Interviewer: A lone phenylalanine stands out among the charged and aliphatic residues of this site on a bacterial DUF1902 domain-containing protein.

The target is: MLIGKELHIDVFWDEEACVWVATSEDVPGLVTEADTQEDLMKKLRVMLPELLELNGVHIGREIPIEVSSKRKELLHLALAC

The starting antibody Fv is: VH: EVQLQESGPSLVKPSQTLSLTCSVTGDSITRGRRSWIRKFPGNKLEYMGYIGGKDRTHYHPSLKSRISITRDTSKNQHYLQLSSVTTEDTATYYCANNKGAYWGEGTLVTVSA VL: DIVLTQSPATLSVTPGDSVSLSCRASQSVDDFLHWYQQKSHESPRLLIKYATTLESGIPSRFSGSGSGTDFTLSINSVETEDFGMYFCQQDLLLPVTFGGGTKLEIK

Co-folded model of the target and the binder:
Amino acid sequence: MLIGKELHIDVFWDEEACVWVATSEDVPGLVTEADTQEDLMKKLRVMLPELLELNGVHIGREIPIEVSSKRKELLHLALAC
Amino acid sequence: EVQLQESGPSLVKPSQTLSLTCSVTGDSITRGRRSWIRKFPGNKLEYMGYIGGKDRTHYHPSLKSRISITRDTSKNQHYLQLSSVTTEDTATYYCANNKGAYWGEGTLVTVSA
Amino acid sequence: DIVLTQSPATLSVTPGDSVSLSCRASQSVDDFLHWYQQKSHESPRLLIKYATTLESGIPSRFSGSGSGTDFTLSINSVETEDFGMYFCQQDLLLPVTFGGGTKLEIK
Repeated sequence: MLIGKELHIDVFWDEEACVWVATSEDVPGLVTEADTQEDLMKKLRVMLPELLELNGVHIGREIPIEVSSKRKELLHLALAC
Repeated sequence: EVQLQESGPSLVKPSQTLSLTCSVTGDSITRGRRSWIRKFPGNKLEYMGYIGGKDRTHYHPSLKSRISITRDTSKNQHYLQLSSVTTEDTATYYCANNKGAYWGEGTLVTVSA
Repeated sequence: DIVLTQSPATLSVTPGDSVSLSCRASQSVDDFLHWYQQKSHESPRLLIKYATTLESGIPSRFSGSGSGTDFTLSINSVETEDFGMYFCQQDLLLPVTFGGGTKLEIK
């Protein structure tokens, strides 16, 4: 159960929508977005306790989280000649 | 310049489906989320929901069973469908961009027998 | 749902007065609080984003302050074009919610 105590949050850049998106398989109902990762973390800090309480998870004074961020983009190179 | 324009019927009968179109010029609807908001008589605003990248949607919980927001990127349009309407759905309907900086002109929809 | 309570419901003022409009949230929304103006027969217009940041093109007589649960929109020296409805909106938590509005009217 020690592995299941840490919440894993997946964060990725949605290039089409130009926002950072957060989801998690560990936190049912978590889907949110923000313009910057900083704003996203502000939202997560409020949303996570509320969603855990709604899902019936008893939380102590601290809950460890791991946030993994991923961004894919095309780098345009000036190599064509 | 970004412009949004709502279109659709101004009168709908109870139990029917309200269908509105937001036509966007000067911006791609794939940028950010595209929202529908309505204003009831008495100046109360309700955020109905949005469609974002990869067609992810979010809907107000009170509307979840009867609302659908979709888009057609080839026409640069997004759509609202609200089923099983009642007189309580009489409102001015607006479409807006992801940051709320650009709103359509609004269209009044009256639900009346 | 986060409830935003705006006060007063109506403010009657003379052009040139300075006013403050209050928005109180039922729980902390951090700085995810935005202000809109809506004049008669017009669409809402974004004034202030993230509690304090003036939207491009908005006159500097408008300003926002506060964080958490207590927010204020201030208008320094009200002009005749400023009369209308003012709404606060939060987007920290879903559903996105609006306040009930403050009507700014000429005395």

Designer: Every structure and binding effect here comes from calculation rather than experiment. HC and LC mark the binder's heavy and light chains, each numbered sequentially, and the reference is the best design so far.

Interviewer: What do HC G32L, HC G53A and LC F32N do together?

Designer: The variant underperforms in silico. It replaces flexible glycines in CDR-H1 and CDR-H2 and removes a CDR-L1 ring. Neither it nor the start has a reliable pose, so contacts cannot explain the result.

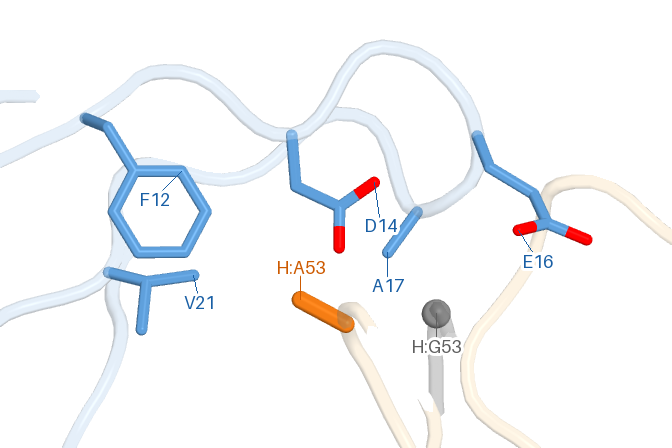
HC G53A is shown with the old side chain gray, the new one orange, and target F12, D14, E16, A17 and V21 blue. Here and below, any dashes link polar atoms that lie close in one sampled model; a bond that most other predictions lack is treated as absent in the text.

Interviewer: And LC D30A, D31M and Y50N?

Designer: A predicted loss against the start. Removing these CDR-L1 acids and the CDR-L2 ring leaves the placement uncertain.

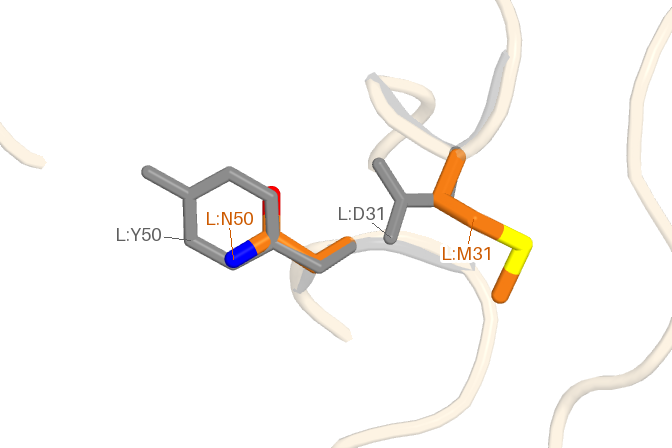
LC D31M and Y50N appear with the old binder laid onto the new pose and no target residue close enough to draw.

Interviewer: What about HC R56N with LC D31E and F32W?

Designer: The calculation disfavors them, so the start remains the reference. CDR-H2 loses a positive charge and the CDR-L1 side chains grow, without a dependable pose to interpret.

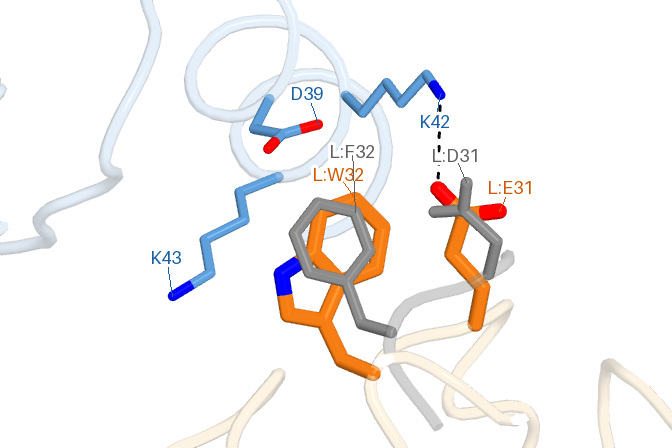
LC F32W and D31E are shown with target D39, K42 and K43.

Interviewer: How does LC D30L fare?

Designer: It outperforms the start in silico and becomes the reference. A credible pose emerges, with this CDR-L1 leucine against K42 and V46 on the target's helix. A hydrocarbon side chain probably suits the valine and the lysine's nonpolar stem better than aspartate does.

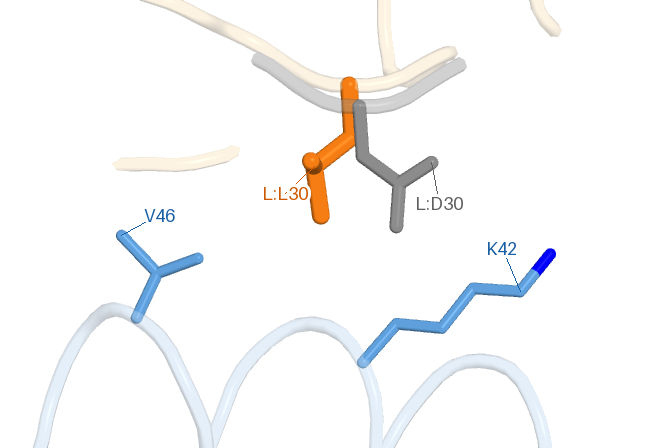
LC D30L is shown with target K42 and V46.

Interviewer: From there, LC L30F and F32Y?

Designer: A large predicted loss. In the reference, LC L30 meets target K42 and V46, while LC F32 lies against target D39, K42 and K43. The variant has no trustworthy pose. Extra bulk may crowd the helix, but neither substitution is tested alone.

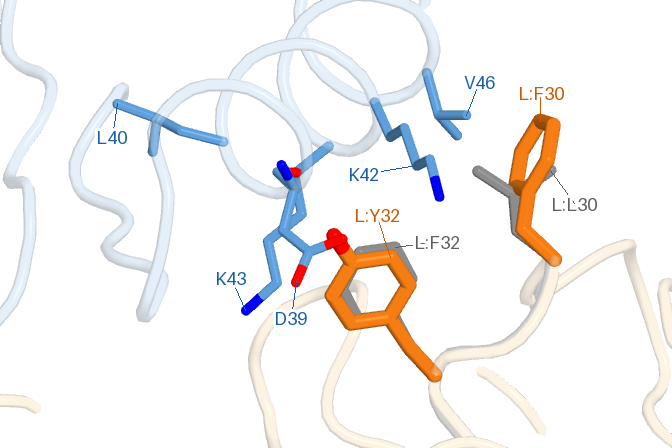
LC F32Y and L30F are laid onto the earlier pose beside target D39, L40, K42, K43 and V46.

Interviewer: And HC R56Y with LC L30Y and F32D?

Designer: This variant is strongly disfavored by the calculation. It replaces the arginine touching target F12 and the CDR-L1 residues resting on the helix, and the pose becomes uncertain. An aspartate near target D39 could be repelled, though any of the three may contribute.

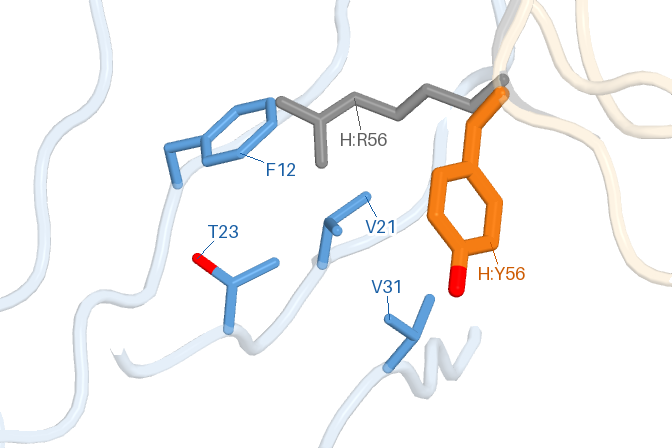
HC R56Y is laid onto the earlier pose beside target F12, V21, T23 and V31.

Interviewer: What does LC E55L do?

Designer: The prediction is essentially unchanged, and the reference stays. Neither side chain at this CDR-L2 position keeps contact with the target.

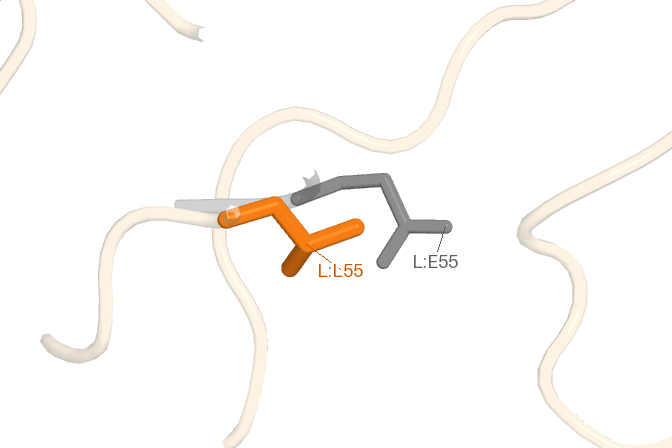
LC E55L appears with no target residue close enough to draw.

Interviewer: How about HC I29V and G52S?

Designer: A predicted gain, and both carry forward. In CDR-H2, serine's hydroxyl hydrogen-bonds to target E33, where glycine makes no lasting contact. HC 29 stays off the target with either residue. Elsewhere, HC K54 gains a salt bridge to target D14, LC D31 escapes the like charge of target D39, and LC Y50 loses its hydrogen bond to target D35. The serine bond plausibly helps, but the result belongs to the pair.

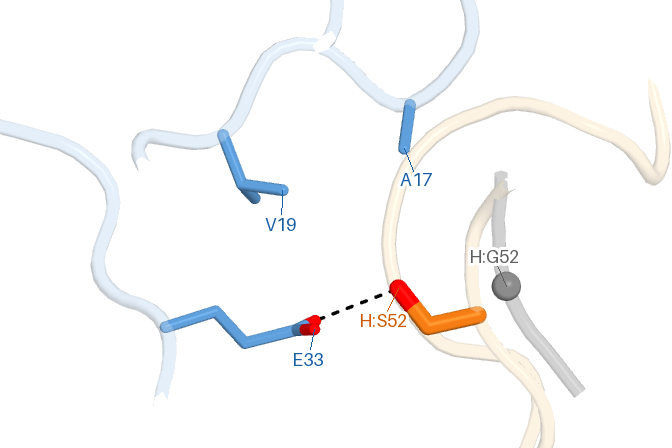
HC G52S is shown with target A17, V19 and E33.

Interviewer: Then HC R33Q, K54R and T57I?

Designer: The calculation favors this set, making it the reference. In CDR-H1, HC R33 lies against target E33 but near positive target K43. Glutamine keeps the packing, hydrogen-bonds to that glutamate and presumably relieves repulsion. HC 54 trades its salt bridge with target D14 for contact with target F12, while HC 57 stays uninvolved. Their individual shares are unknown.

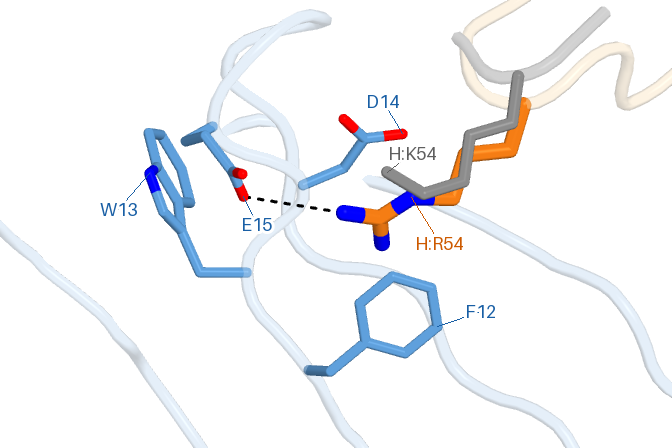
HC K54R is shown with target F12, W13, D14 and E15.

Interviewer: What happens with LC F32W, D91Y and L93K?

Designer: The variant underperforms badly in silico. In the reference, LC F32 rests on the helix, while in CDR-L3, LC D91 grazes target K43 and LC L93 meets target V46. No reliable pose remains, perhaps because larger rings fit poorly or a charge replaces hydrophobic packing.

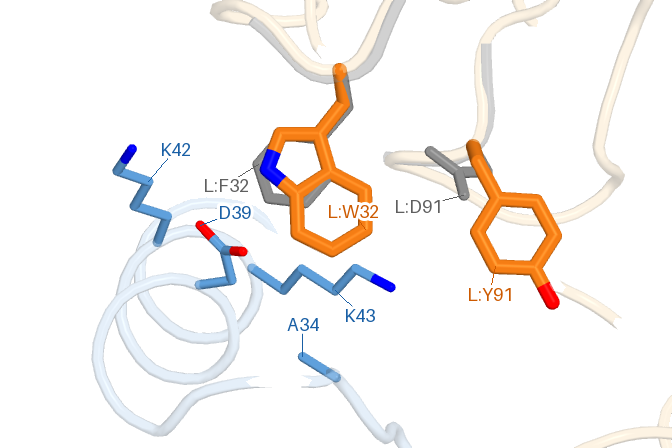
LC F32W and D91Y are laid onto the earlier pose beside target A34, D39, K42 and K43.

Interviewer: And LC L92I?

Designer: It comes out about level in the calculation and is not adopted. Both isomers sit against target K43 and V46. HC R54 gains a salt bridge to target D14, LC L30 reaches target V46 and LC L93 reaches target M47, yet these bring no clear predicted benefit.

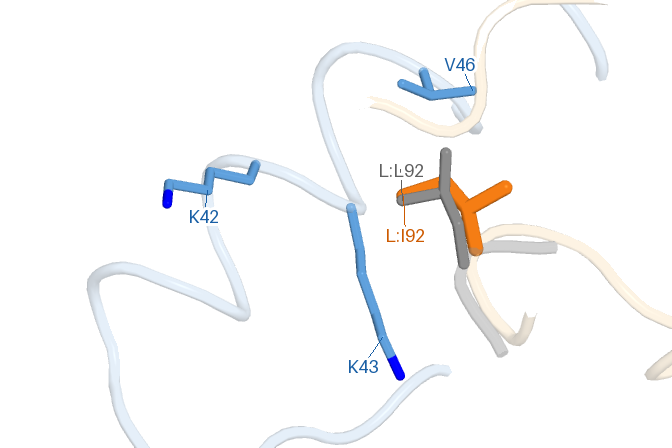
LC L92I is shown with target K42, K43 and V46.

Interviewer: What about LC L30E?

Designer: That brings a predicted loss. Glutamate touches target K42, as leucine does, but forms no salt bridge. Taken with the starting aspartate, this suggests the position prefers a nonpolar side chain despite the nearby lysine.

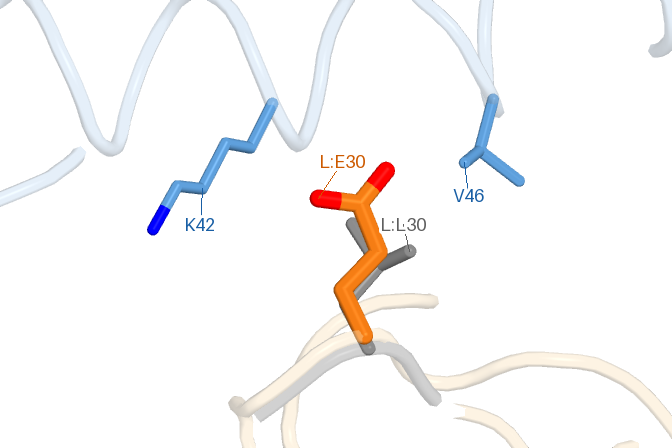
LC L30E is shown with target K42 and V46.

Interviewer: How do HC Q33R and LC V96I fare?

Designer: They underperform the reference in silico. Arginine still lies against target E33 and replaces the hydrogen bond with a salt bridge, while LC 96 has no persistent contact either way. Those contacts don't explain the loss, though the nearness of target K43 might matter.

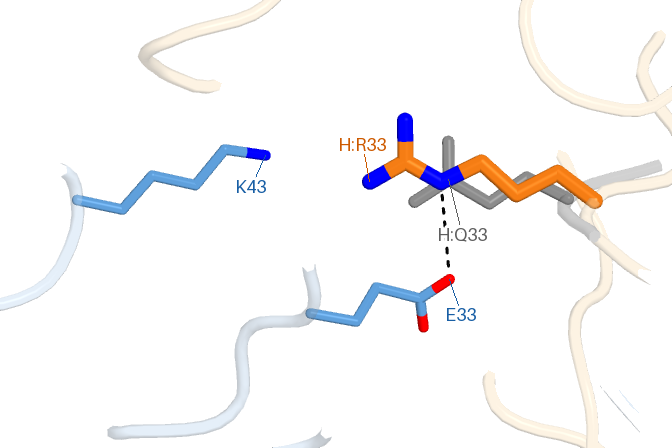
HC Q33R is shown with target E33 and K43.

Interviewer: And LC L30V, L92I and L94E?

Designer: Together they are favored by the calculation and become the reference. LC V30 only brushes target K42 and V46, where leucine rests against the lysine. LC I92 retains target K43 and V46, and LC 94 stays out of contact. LC Q27 gains a hydrogen bond to target E50. HC R54 also bridges to target D14 and LC L93 meets target M47, but LC L92I alone gives both without benefit, so its companions probably matter.

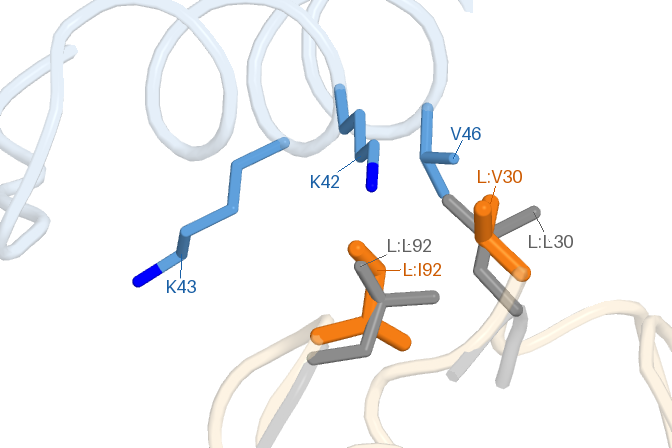
LC L92I and L30V are shown with target K42, K43 and V46.

Interviewer: What does LC I92Q do?

Designer: The predicted loss is large. Glutamine keeps contact with target K43 and V46 and hydrogen-bonds to that lysine's backbone. Hydrogen bonds also link LC Y50 to target D35 and the LC D91 backbone to target K43. However, HC R54 loses target D14, HC R56 loses target V31, LC L93 loses target V46, and LC D31 approaches the like charge of target D39. A polar residue here seems to shift the whole interface unfavorably.

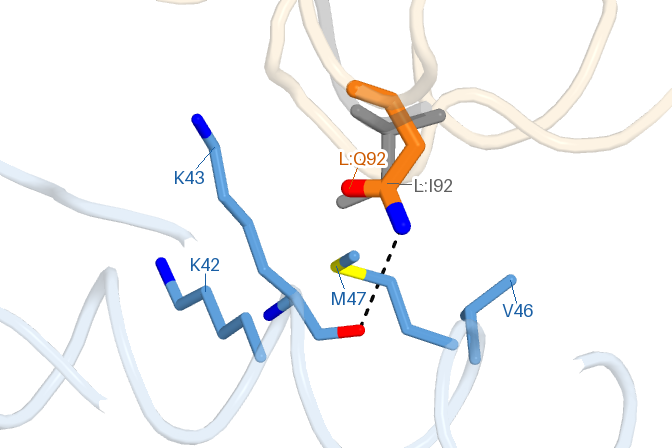
LC I92Q is shown with target K42, K43, V46 and M47.

Interviewer: Which design is best overall?

Designer: The one carrying HC I29V, R33Q, G52S, K54R and T57I with LC D30V, L92I and L94E. It far outperforms the start in silico, with moderate confidence in its modelled interface.

Its sequence is: VH: EVQLQESGPSLVKPSQTLSLTCSVTGDSVTRGQRSWIRKFPGNKLEYMGYISGRDRIHYHPSLKSRISITRDTSKNQHYLQLSSVTTEDTATYYCANNKGAYWGEGTLVTVSA VL: DIVLTQSPATLSVTPGDSVSLSCRASQSVVDFLHWYQQKSHESPRLLIKYATTLESGIPSRFSGSGSGTDFTLSINSVETEDFGMYFCQQDILEPVTFGGGTKLEIK

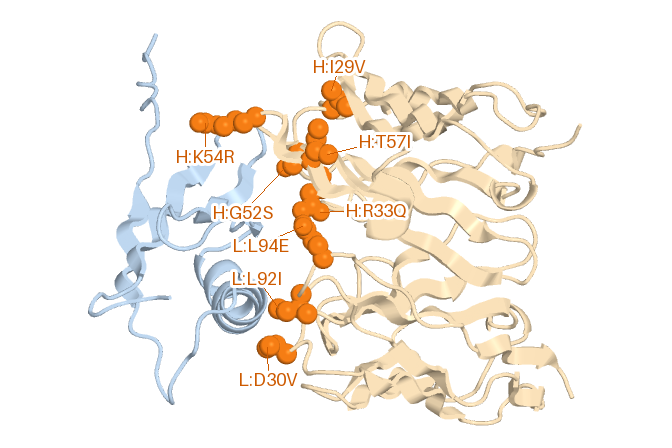
The final complex shows the target in pale blue, the binder in pale orange, and side chains differing from the start as orange spheres.

Interviewer: So what does this target want from a binder?

Designer: Toward its acidic strands and loops, the predictions favor hydrogen-bond donors and selectively placed positive charges. HC S52 bonds to target E33, HC R54 and R56 pair with target D14, and HC K99 pairs with target D35. HC R56 also reaches target E33, and between them the arginines cover target F12, V21 and V31. At HC 33, designs with neutral glutamine fare better than those with arginine.

Toward the helix, the predictions favor moderately sized hydrophobic residues: leucine or valine at LC 30, phenylalanine at LC 32, leucine or isoleucine at LC 92, and leucine at LC 93. They disfavor an acid at LC 30, glutamine at LC 92 and, judging only from combined substitutions, bulkier aromatics against this helix.